# Fitting an antibody to an IclR-type helix-turn-helix domain

This site mixes charged side chains, leucines and backbone polar groups across helices, strands and a loop. A binder has to cover the greasy parts without leaving the polar ones short of partners.

The target is an HTH IclR-type domain-containing protein from Acinetobacter: MNPNQKSVSNQVLAVGRTIGVLKFAVNETKPFQVSDVAKSVNDVNSFTVLRYIKTLIELGYIEKTTCFKYQATSLAKELINVSH

The starting antibody Fv: VH: DVQLQESGPSLVKPSQTLSLTCSVTGDLDLVGMLSWIRKFPGNRLEYMGYVTRVGYTYYNPSLKSRISITRDTSKNQYYLDLNSVTTEDTATYYCANSSLAYWGQGTLVTVSA VL: DIVLTQSPATLSVTPGNSVSLSCRASQSVGTDLHWYQQKSHESPRLLIKYASERESGIPSRFRGRGRGTRFRLSINSVETEDFGMYFCQQSKRLPYTFGGGTKLEIK

Predicted structure:
Amino acid sequence: MNPNQKSVSNQVLAVGRTIGVLKFAVNETKPFQVSDVAKSVNDVNSFTVLRYIKTLIELGYIEKTTCFKYQATSLAKELINVSH
Amino acid sequence: DVQLQESGPSLVKPSQTLSLTCSVTGDLDLVGMLSWIRKFPGNRLEYMGYVTRVGYTYYNPSLKSRISITRDTSKNQYYLDLNSVTTEDTATYYCANSSLAYWGQGTLVTVSA
Amino acid sequence: DIVLTQSPATLSVTPGNSVSLSCRASQSVGTDLHWYQQKSHESPRLLIKYASERESGIPSRFRGRGRGTRFRLSINSVETEDFGMYFCQQSKRLPYTFGGGTKLEIK
């Protein structure tokens, strides 16, 4: 595998995209769907976005709602908006 | 779609450790982190702390040296331990999800000699 | 800690009339303020989230408003099942805190 492809495609992109999902979630005022996030995170399909969301649920930064939608937790809002 | 249920002893002696279990069934994604809250006689509610599914915790500074919140993800159970209790720890104890939208039924724990 | 002060402590009302409950925060919580109802021997029930959004299944006679430090819960045409305790709760900063409650009772 080309080292340049590995450094771009695996660890850096996944971390950056997960942080992007977290920032999207914190900026939403209403519960959102996977597809809403997928529009914001280019070149990532909805299945992959769902995996990022599930990881953020495990970390306590996102929670599922009763309508197959998601929202940021107060923990996530504190993490991103330290200065207000 | 998610159910939370507290269990544990209803009577604890002073200086002992109060130990409770929260059992979670249903859609686990509705519980991003598990919180413990207690309600004292006189209707005062106190947020005690949380644990995430990966084990990160927060404890209310009012309880910091006495409280431990843990989990067993294979059993979908969460645990509260409160050390060195006094009669002032008599309260109804609840577990709830991160948004405090889903609550257990609560369990009254009396601390009495 | 952010202190939430609820007023009045007790509200006596005849069913059919409307009431308004206040919650004041010691510092701004933005819209991270939620309202709960608790009846005797029951768990708290989430009514309003984020100051104004009704939780699913909550009757439209419950309405929340406010931001910053001043919040109100209105109940239009109180019904007999509405009697009980009402708490506000902030989720802006840890530890989360609750107001001292307003008891809604029959006149």
């Amino acid at each position: 595998m080309n080292p340049n492809q590995k450094s771009v495609s695996n660890q850096v992109l996944a971390v950056g995209r997960t942080i992007g999902v977290l920032k999207f979630a914190v900026n939403e005022t209403k519960p959102f769907q996977v597809s809403d996030v997928a529009k914001s995170v280019n070149d990532v399909n909805s299945f992959t976005v769902l995996r990022y969301i599930k990881t953020l649920i495990e970390l306590g930064y996102i929670e599922k709602t009763t309508c197959f939608k998601y929202q940021a937790t107060s923990l996530a809002k504190e993490l991103i908006n330290v200065s207000h | 779609d998610v159910q939370l249920q507290e269990s544990g002893p209803s009577l604890v002696k002073p200086s002992q450790t109060l130990s409770l279990t929260c059992s979670v069934t249903g859609d686990l994604d509705l519980v991003g982190m598990l919180s413990w809250i207690r309600k004292f006689p006189g209707n005062r509610l106190e947020y005690m702390g949380y644990v995430t599914r990966v084990g990160y915790t927060y404890y209310n500074p009012s309880l910091k040296s006495r409280i431990s919140i843990t989990r067993d993800t294979s059993k979908n159970q969460y645990y509260l331990d409160l050390n060195s209790v006094t009669t002032e720890d008599t309260a109804t104890y609840y577990c709830a999800n991160s948004s405090l939208a889903y609550w257990g039924q609560g369990t009254l724990v009396t601390v009495s000699a | 800690d952010i202190v939430l002060t609820q007023s009045p402590a007790t509200l006596s009302v005849t069913p059919g009339n409307s009431v308004s409950l206040s919650c004041r925060a010691s510092q701004s919580v933005g819209t991270d303020l939620h309202w709960y109802q608790q009846k005797s021997h029951e768990s708290p029930r989430l009514l309003i989230k984020y100051a104004s959004e009704r939780e699913s299944g909550i009757p439209s006679r419950f309405r929340g408003r406010g931001r910053g430090t001043r919040f109100r819960l209105s109940i239009n045409s109180v019904e007999t099942e509405d009697f009980g305790m009402y708490f506000c709760q902030q989720s802006k900063r840890l530890p989360y805190t609750f107001g001292g409650g307003t008891k809604l009772e029959i006149k």

All structures and outcomes here are computed predictions, not measurements. Binder residues are marked HC (heavy chain) or LC (light chain) and numbered sequentially along each chain; unmarked residues belong to the target. Each design modifies the current lead, initially the starting Fv.

## CDR-H2 and CDR-H1

Where does HC Tyr56 to Arg land relative to the current lead?

Prediction: On par. In CDR-H2, the tyrosine packs against Leu59, whereas arginine hydrogen-bonds to Tyr61. The exchange appears to be an even one, and the lead stays.

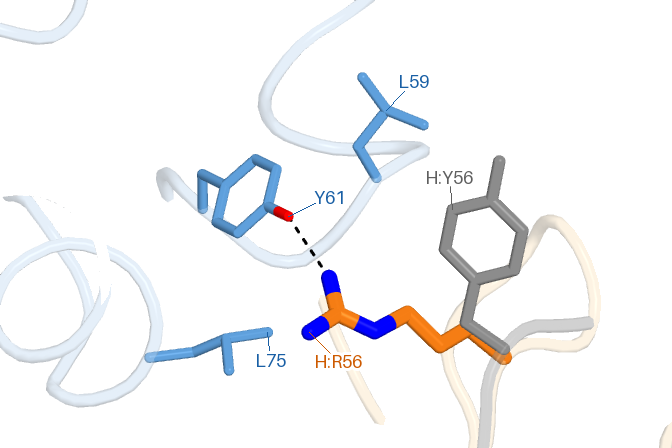
HC Tyr56 to Arg near Leu59, Tyr61 and Leu75, with the old side chain gray, the new one orange and target residues blue. In every panel, a dashed line is a polar contact in that particular model; the description keeps to bonds found in a majority of the models.

Is HC Val54 to Lys tolerated without loss of affinity?

Prediction: No, affinity falls. This CDR-H2 valine rests on Glu58 and Leu59 and shares a backbone hydrogen bond with Glu58. The lysine design cannot be placed reliably. Despite the nearby acid, a long, charged side chain may be a poor cover for Leu59.

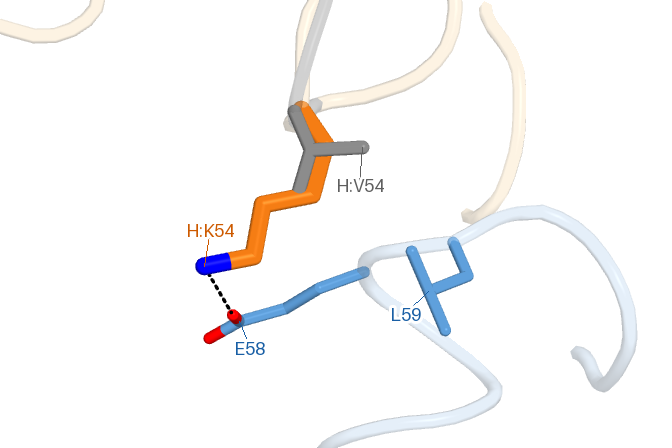
HC Val54 to Lys beside Glu58 and Leu59.

Is binding preserved with HC Gly32 to Ser plus HC Tyr56 to Arg?

Prediction: Preserved and improved. In CDR-H1, glycine only grazes the target, while serine hydrogen-bonds to the backbones of Ile57 and Ile62, packs on Ile57 and Glu63, and bonds to Glu63 through its own backbone. The arginine reaches Tyr61 and Leu75, and CDR-H2 loses its backbone bonds to Glu58.

Since the arginine alone is neutral, the serine probably drives the gain, its small hydroxyl suiting the target's backbone. Both substitutions enter the lead.

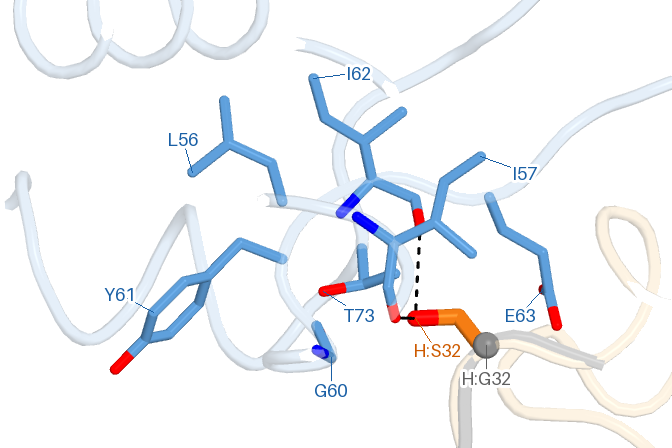
HC Gly32 to Ser among Ile57, Gly60, Tyr61, Ile62 and Glu63.

Would ordering HC Arg56 to Pro give a better binder?

Prediction: No, a worse one. The hydrogen bond to Tyr61 and the packing on Leu75 disappear, with nothing lasting in their place. Proline lacks the reach of tyrosine or arginine and may also distort the loop.

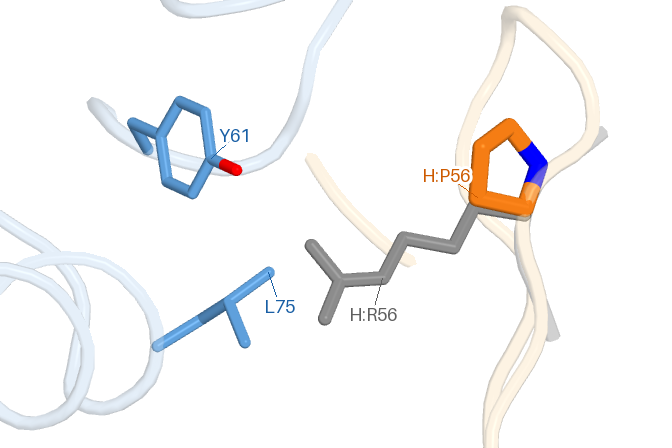
HC Arg56 to Pro with Tyr61 and Leu75.

## The Glu63 strand and the CDR-L3 edge

Does HC Ser98 to Asn plus HC Tyr102 to Ser retain less affinity than the current lead?

Prediction: Yes, far less. Both sit in CDR-H3. Asparagine still hydrogen-bonds to Glu63 but lacks the serine's backbone bond, and HC Ser32 and HC Asn97 also lose bonds to that glutamate. The tyrosine's faint contact with Thr66 goes too. A disturbed network around Glu63 is a plausible cause, but neither substitution is tested alone.

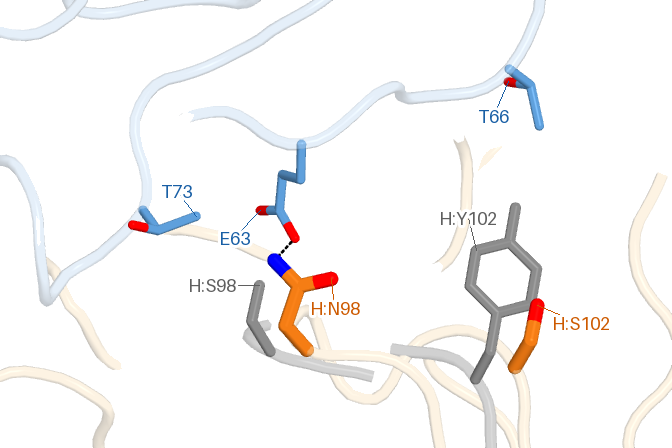
HC Ser98 to Asn and HC Tyr102 to Ser, with Glu63, Thr66 and Thr73.

Is HC Asp29 to Arg worth making?

Prediction: Probably not, as binding should fall. The CDR-H1 aspartate forms a salt bridge with Lys54. Arginine keeps the packing on Ile57 and Lys64 and the backbone bond to Lys64, but forfeits the bridge and brings positive charge close to Lys64. These lysines appear to prefer an acidic partner.

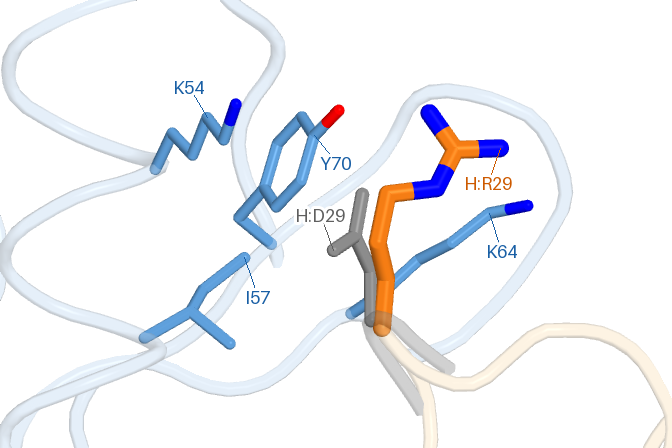
HC Asp29 to Arg near Lys54, Ile57 and Lys64.

Where does HC Val31 to Arg land relative to the current lead?

Prediction: Far below it. This CDR-H1 valine hardly meets Glu63, yet arginine leaves the complex without a dependable pose. So slight a contact does not explain the loss; the valine may help shape the loop.

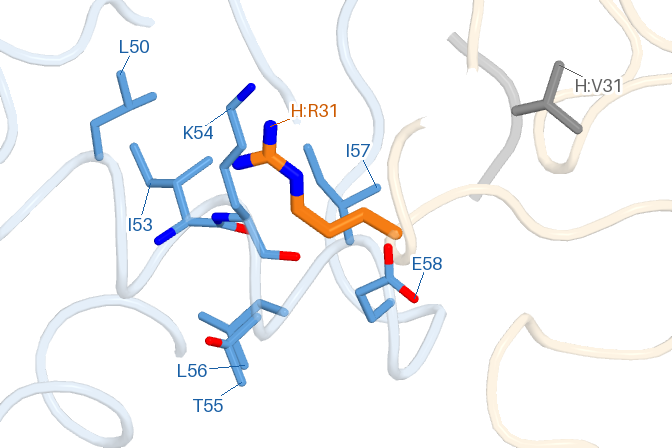
HC Val31 to Arg, laid onto the earlier design's pose, near Ile53, Lys54 and Ile57.

Is LC Tyr96 to His tolerated without loss of affinity?

Prediction: Yes, with affinity essentially unchanged. The CDR-L3 tyrosine brushes Ser74 and Leu75, and histidine brushes only Ser74. Either polar ring seems adequate for such a light contact, and the lead keeps tyrosine.

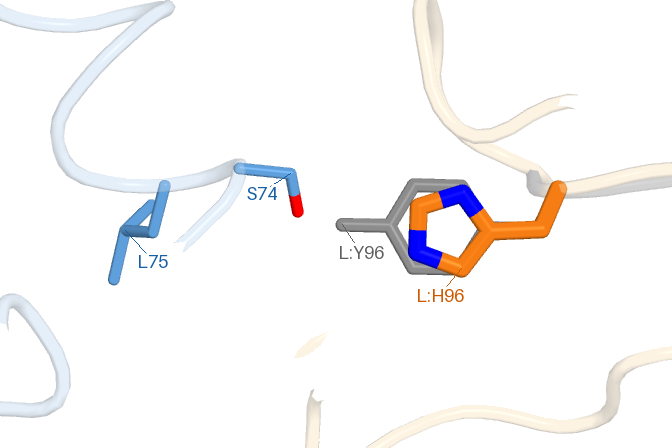
LC Tyr96 to His beside Ser74 and Leu75.

Is binding preserved with HC Leu30 to Asp plus LC Arg93 to Ile?

Prediction: No, it is reduced. The CDR-H1 leucine packs on Lys64 and Thr65, whereas aspartate only skims these and Glu63. In CDR-L3, isoleucine loses the arginine's marginal contact with Glu78. Both substitutions might worsen the charge balance near a glutamate, but their effects cannot be separated.

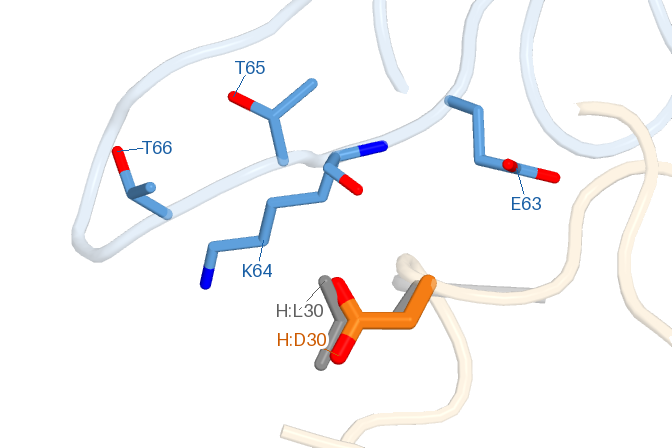
HC Leu30 to Asp near Glu63, Lys64 and Thr65.

## The surface from Glu58 to Thr65

Would ordering HC Thr52 to Phe give a better binder?

Prediction: No, a far worse one. The CDR-H2 threonine sits against Leu59, and with phenylalanine no convincing binding arrangement emerges. A ring could suit leucine chemically, so lack of room is the likelier problem.

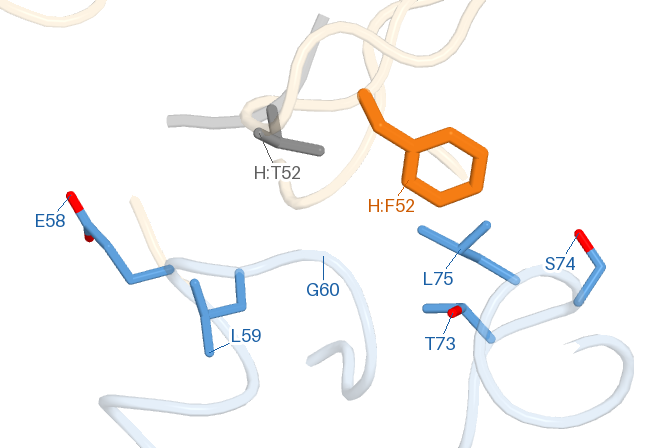
HC Thr52 to Phe near Leu59, Gly60 and Leu75.

Does HC Val31 to Glu retain less affinity than the current lead?

Prediction: Yes, far less. The valine's glancing contact with Glu63 again gives way to an uncertain pose. Repulsion from Glu63 cannot account for arginine faring badly too. More likely, this position needs a compact, uncharged side chain.

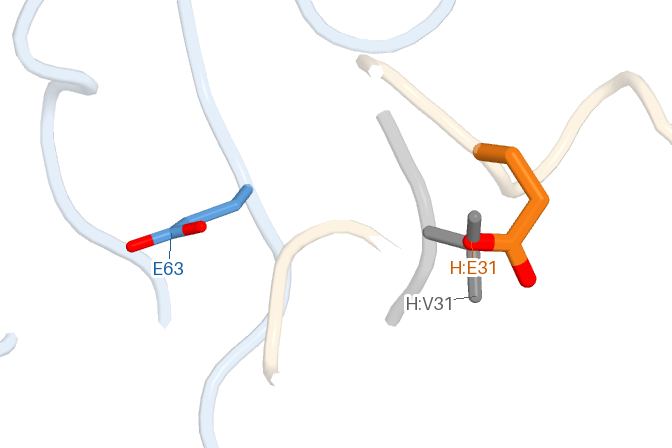
HC Val31 to Glu beside Glu63.

Is HC Arg53 to His worth making?

Prediction: Probably not, as weaker binding is expected. The CDR-H2 arginine forms a salt bridge with Glu58. Histidine still packs there and adds a backbone hydrogen bond, but this shorter, mostly neutral side chain loses the bridge, which apparently matters more.

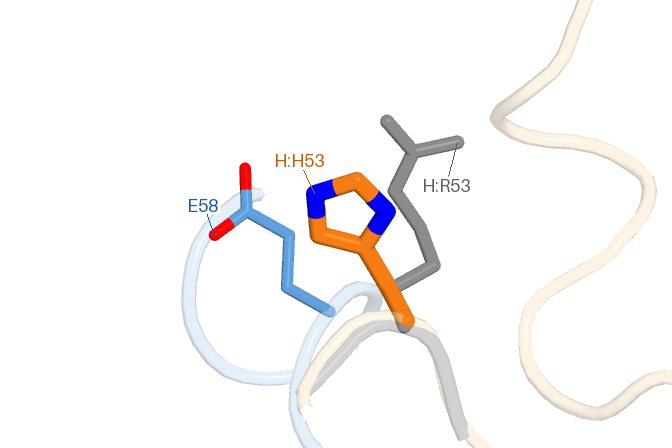
HC Arg53 to His facing Glu58.

Where does HC Met33 to Phe land relative to the current lead?

Prediction: Above it. In CDR-H1, methionine packs on Gly60 and Leu75, and phenylalanine extends that coverage to Thr73. A flat ring probably fits well where glycine leaves the surface open.

Nearby hydrogen bonds shift as well: HC Arg56 moves from Tyr61 to the Leu59 backbone, LC Tyr96 bonds to Ser74, and HC Ser32 and HC Asn97 lose bonds to Glu63. This design becomes the lead.

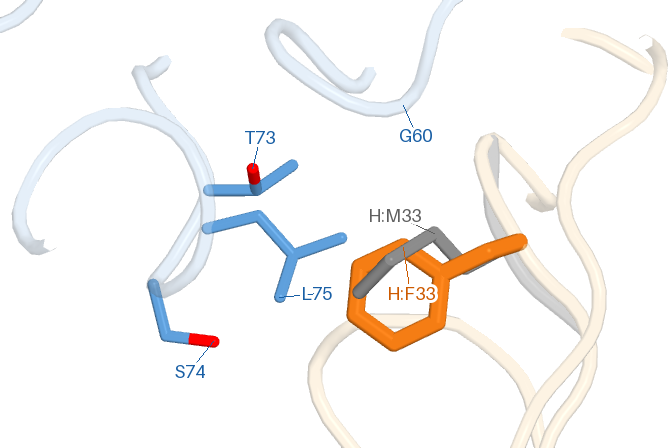
HC Met33 to Phe with Gly60, Thr73 and Leu75.

Is HC Leu30 to Ala tolerated without loss of affinity?

Prediction: Yes, and affinity even improves. Alanine gives up the packing on Lys64 and Thr65, only grazing Glu63 and Lys64. Elsewhere, HC Ser32 gains a hydrogen bond to the Gly60 backbone, HC Ser99 gains one to Glu63, and LC Tyr50 packs on Lys77.

A small, neutral residue may let the binder settle better, so lost leucine packing is an unlikely explanation for the earlier aspartate design's decline. Alanine joins the lead.

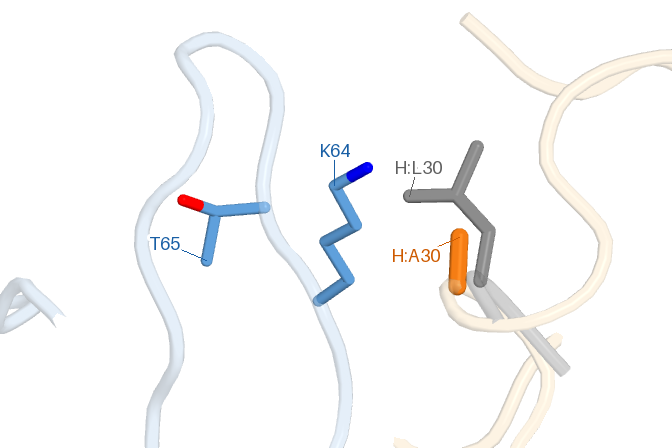
HC Leu30 to Ala beside Lys64 and Thr65.

## The Lys77 helix and the leucine patch

Is binding preserved with LC Asp32 to Arg?

Prediction: Yes, essentially preserved. The CDR-L1 aspartate forms a salt bridge with Lys77 in the starting design but scarcely reaches it in the current lead. Arginine packs against that lysine. Charge seems to matter little at this edge, and the lead keeps aspartate.

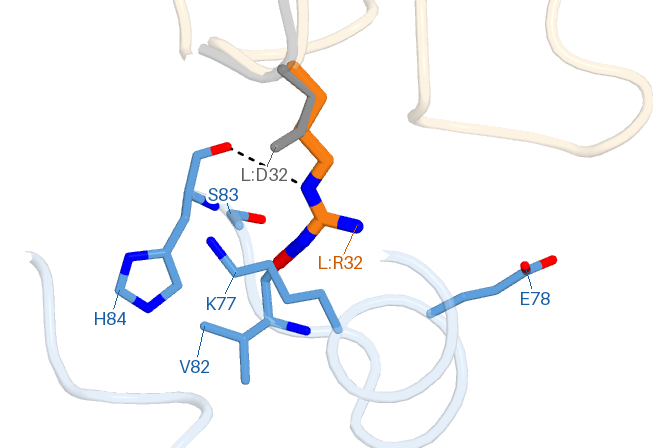
LC Asp32 to Arg near Lys77 and Glu78.

Would ordering HC Val54 to Leu give a better binder?

Prediction: No, an equivalent one. Leucine packs on Glu58 and Leu59 just as valine does. Together with the lysine result, this suggests that nonpolar character matters more than exact size. Valine stays.

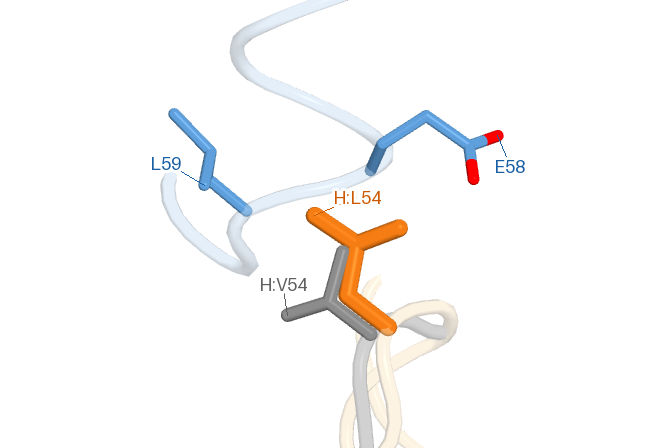
HC Val54 to Leu against Glu58 and Leu59.

Does HC Tyr50 to Ser plus HC Val54 to Thr retain less affinity than the current lead?

Prediction: Yes, far less. In CDR-H2, serine loses the tyrosine's packing on Leu75, and threonine makes only faint contact with Glu58 and Leu59. New hydrogen bonds to Glu63 and Tyr61 do not compensate. Poorer coverage of both leucines is a likely cause, though each substitution's share is unknown.

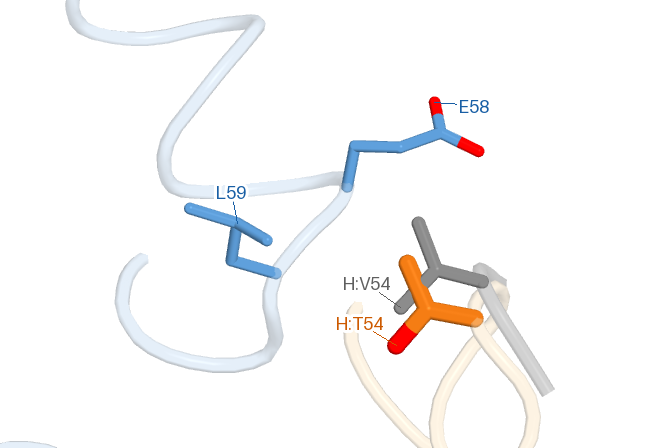
HC Val54 to Thr beside Glu58 and Leu59.

## What the target wants

The best design carries HC Leu30 to Ala, HC Gly32 to Ser, HC Met33 to Phe and HC Tyr56 to Arg. It has a confidently modelled interface and is predicted to bind far better than the start.

Its sequence: VH: DVQLQESGPSLVKPSQTLSLTCSVTGDLDAVSFLSWIRKFPGNRLEYMGYVTRVGRTYYNPSLKSRISITRDTSKNQYYLDLNSVTTEDTATYYCANSSLAYWGQGTLVTVSA VL: DIVLTQSPATLSVTPGNSVSLSCRASQSVGTDLHWYQQKSHESPRLLIKYASERESGIPSRFRGRGRGTRFRLSINSVETEDFGMYFCQQSKRLPYTFGGGTKLEIK

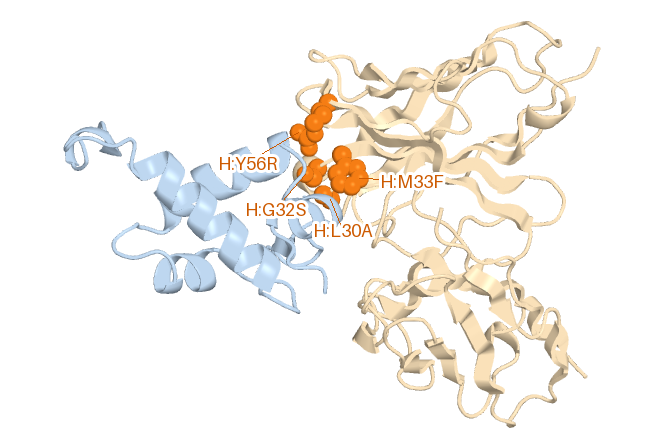
The final complex, with the target pale blue, the binder pale orange and side chains that differ from the start as orange spheres.

The predictions favor an interface carried mainly by the heavy chain. HC Ser32 offers a small hydroxyl to the backbone between Ile57 and Ile62, while HC Ser98 and HC Ser99 hydrogen-bond to Glu63. Aromatic HC Phe33 and HC Tyr50 cover Leu75, and compact HC Thr52 and nonpolar valine or leucine at HC 54 cover Leu59. Opposite charges complete the fit, with HC Asp29 facing Lys54, HC Arg53 facing Glu58, and the untested HC Asp27 facing Lys64.

They also favor a small, neutral residue at HC 30 and a long-reaching one at HC 56, with some freedom at LC 32 and LC 96. They argue against breaking the HC 29 or HC 53 salt bridges, and against charge at HC 31, bulk at HC 52, lysine at HC 54 and proline at HC 56.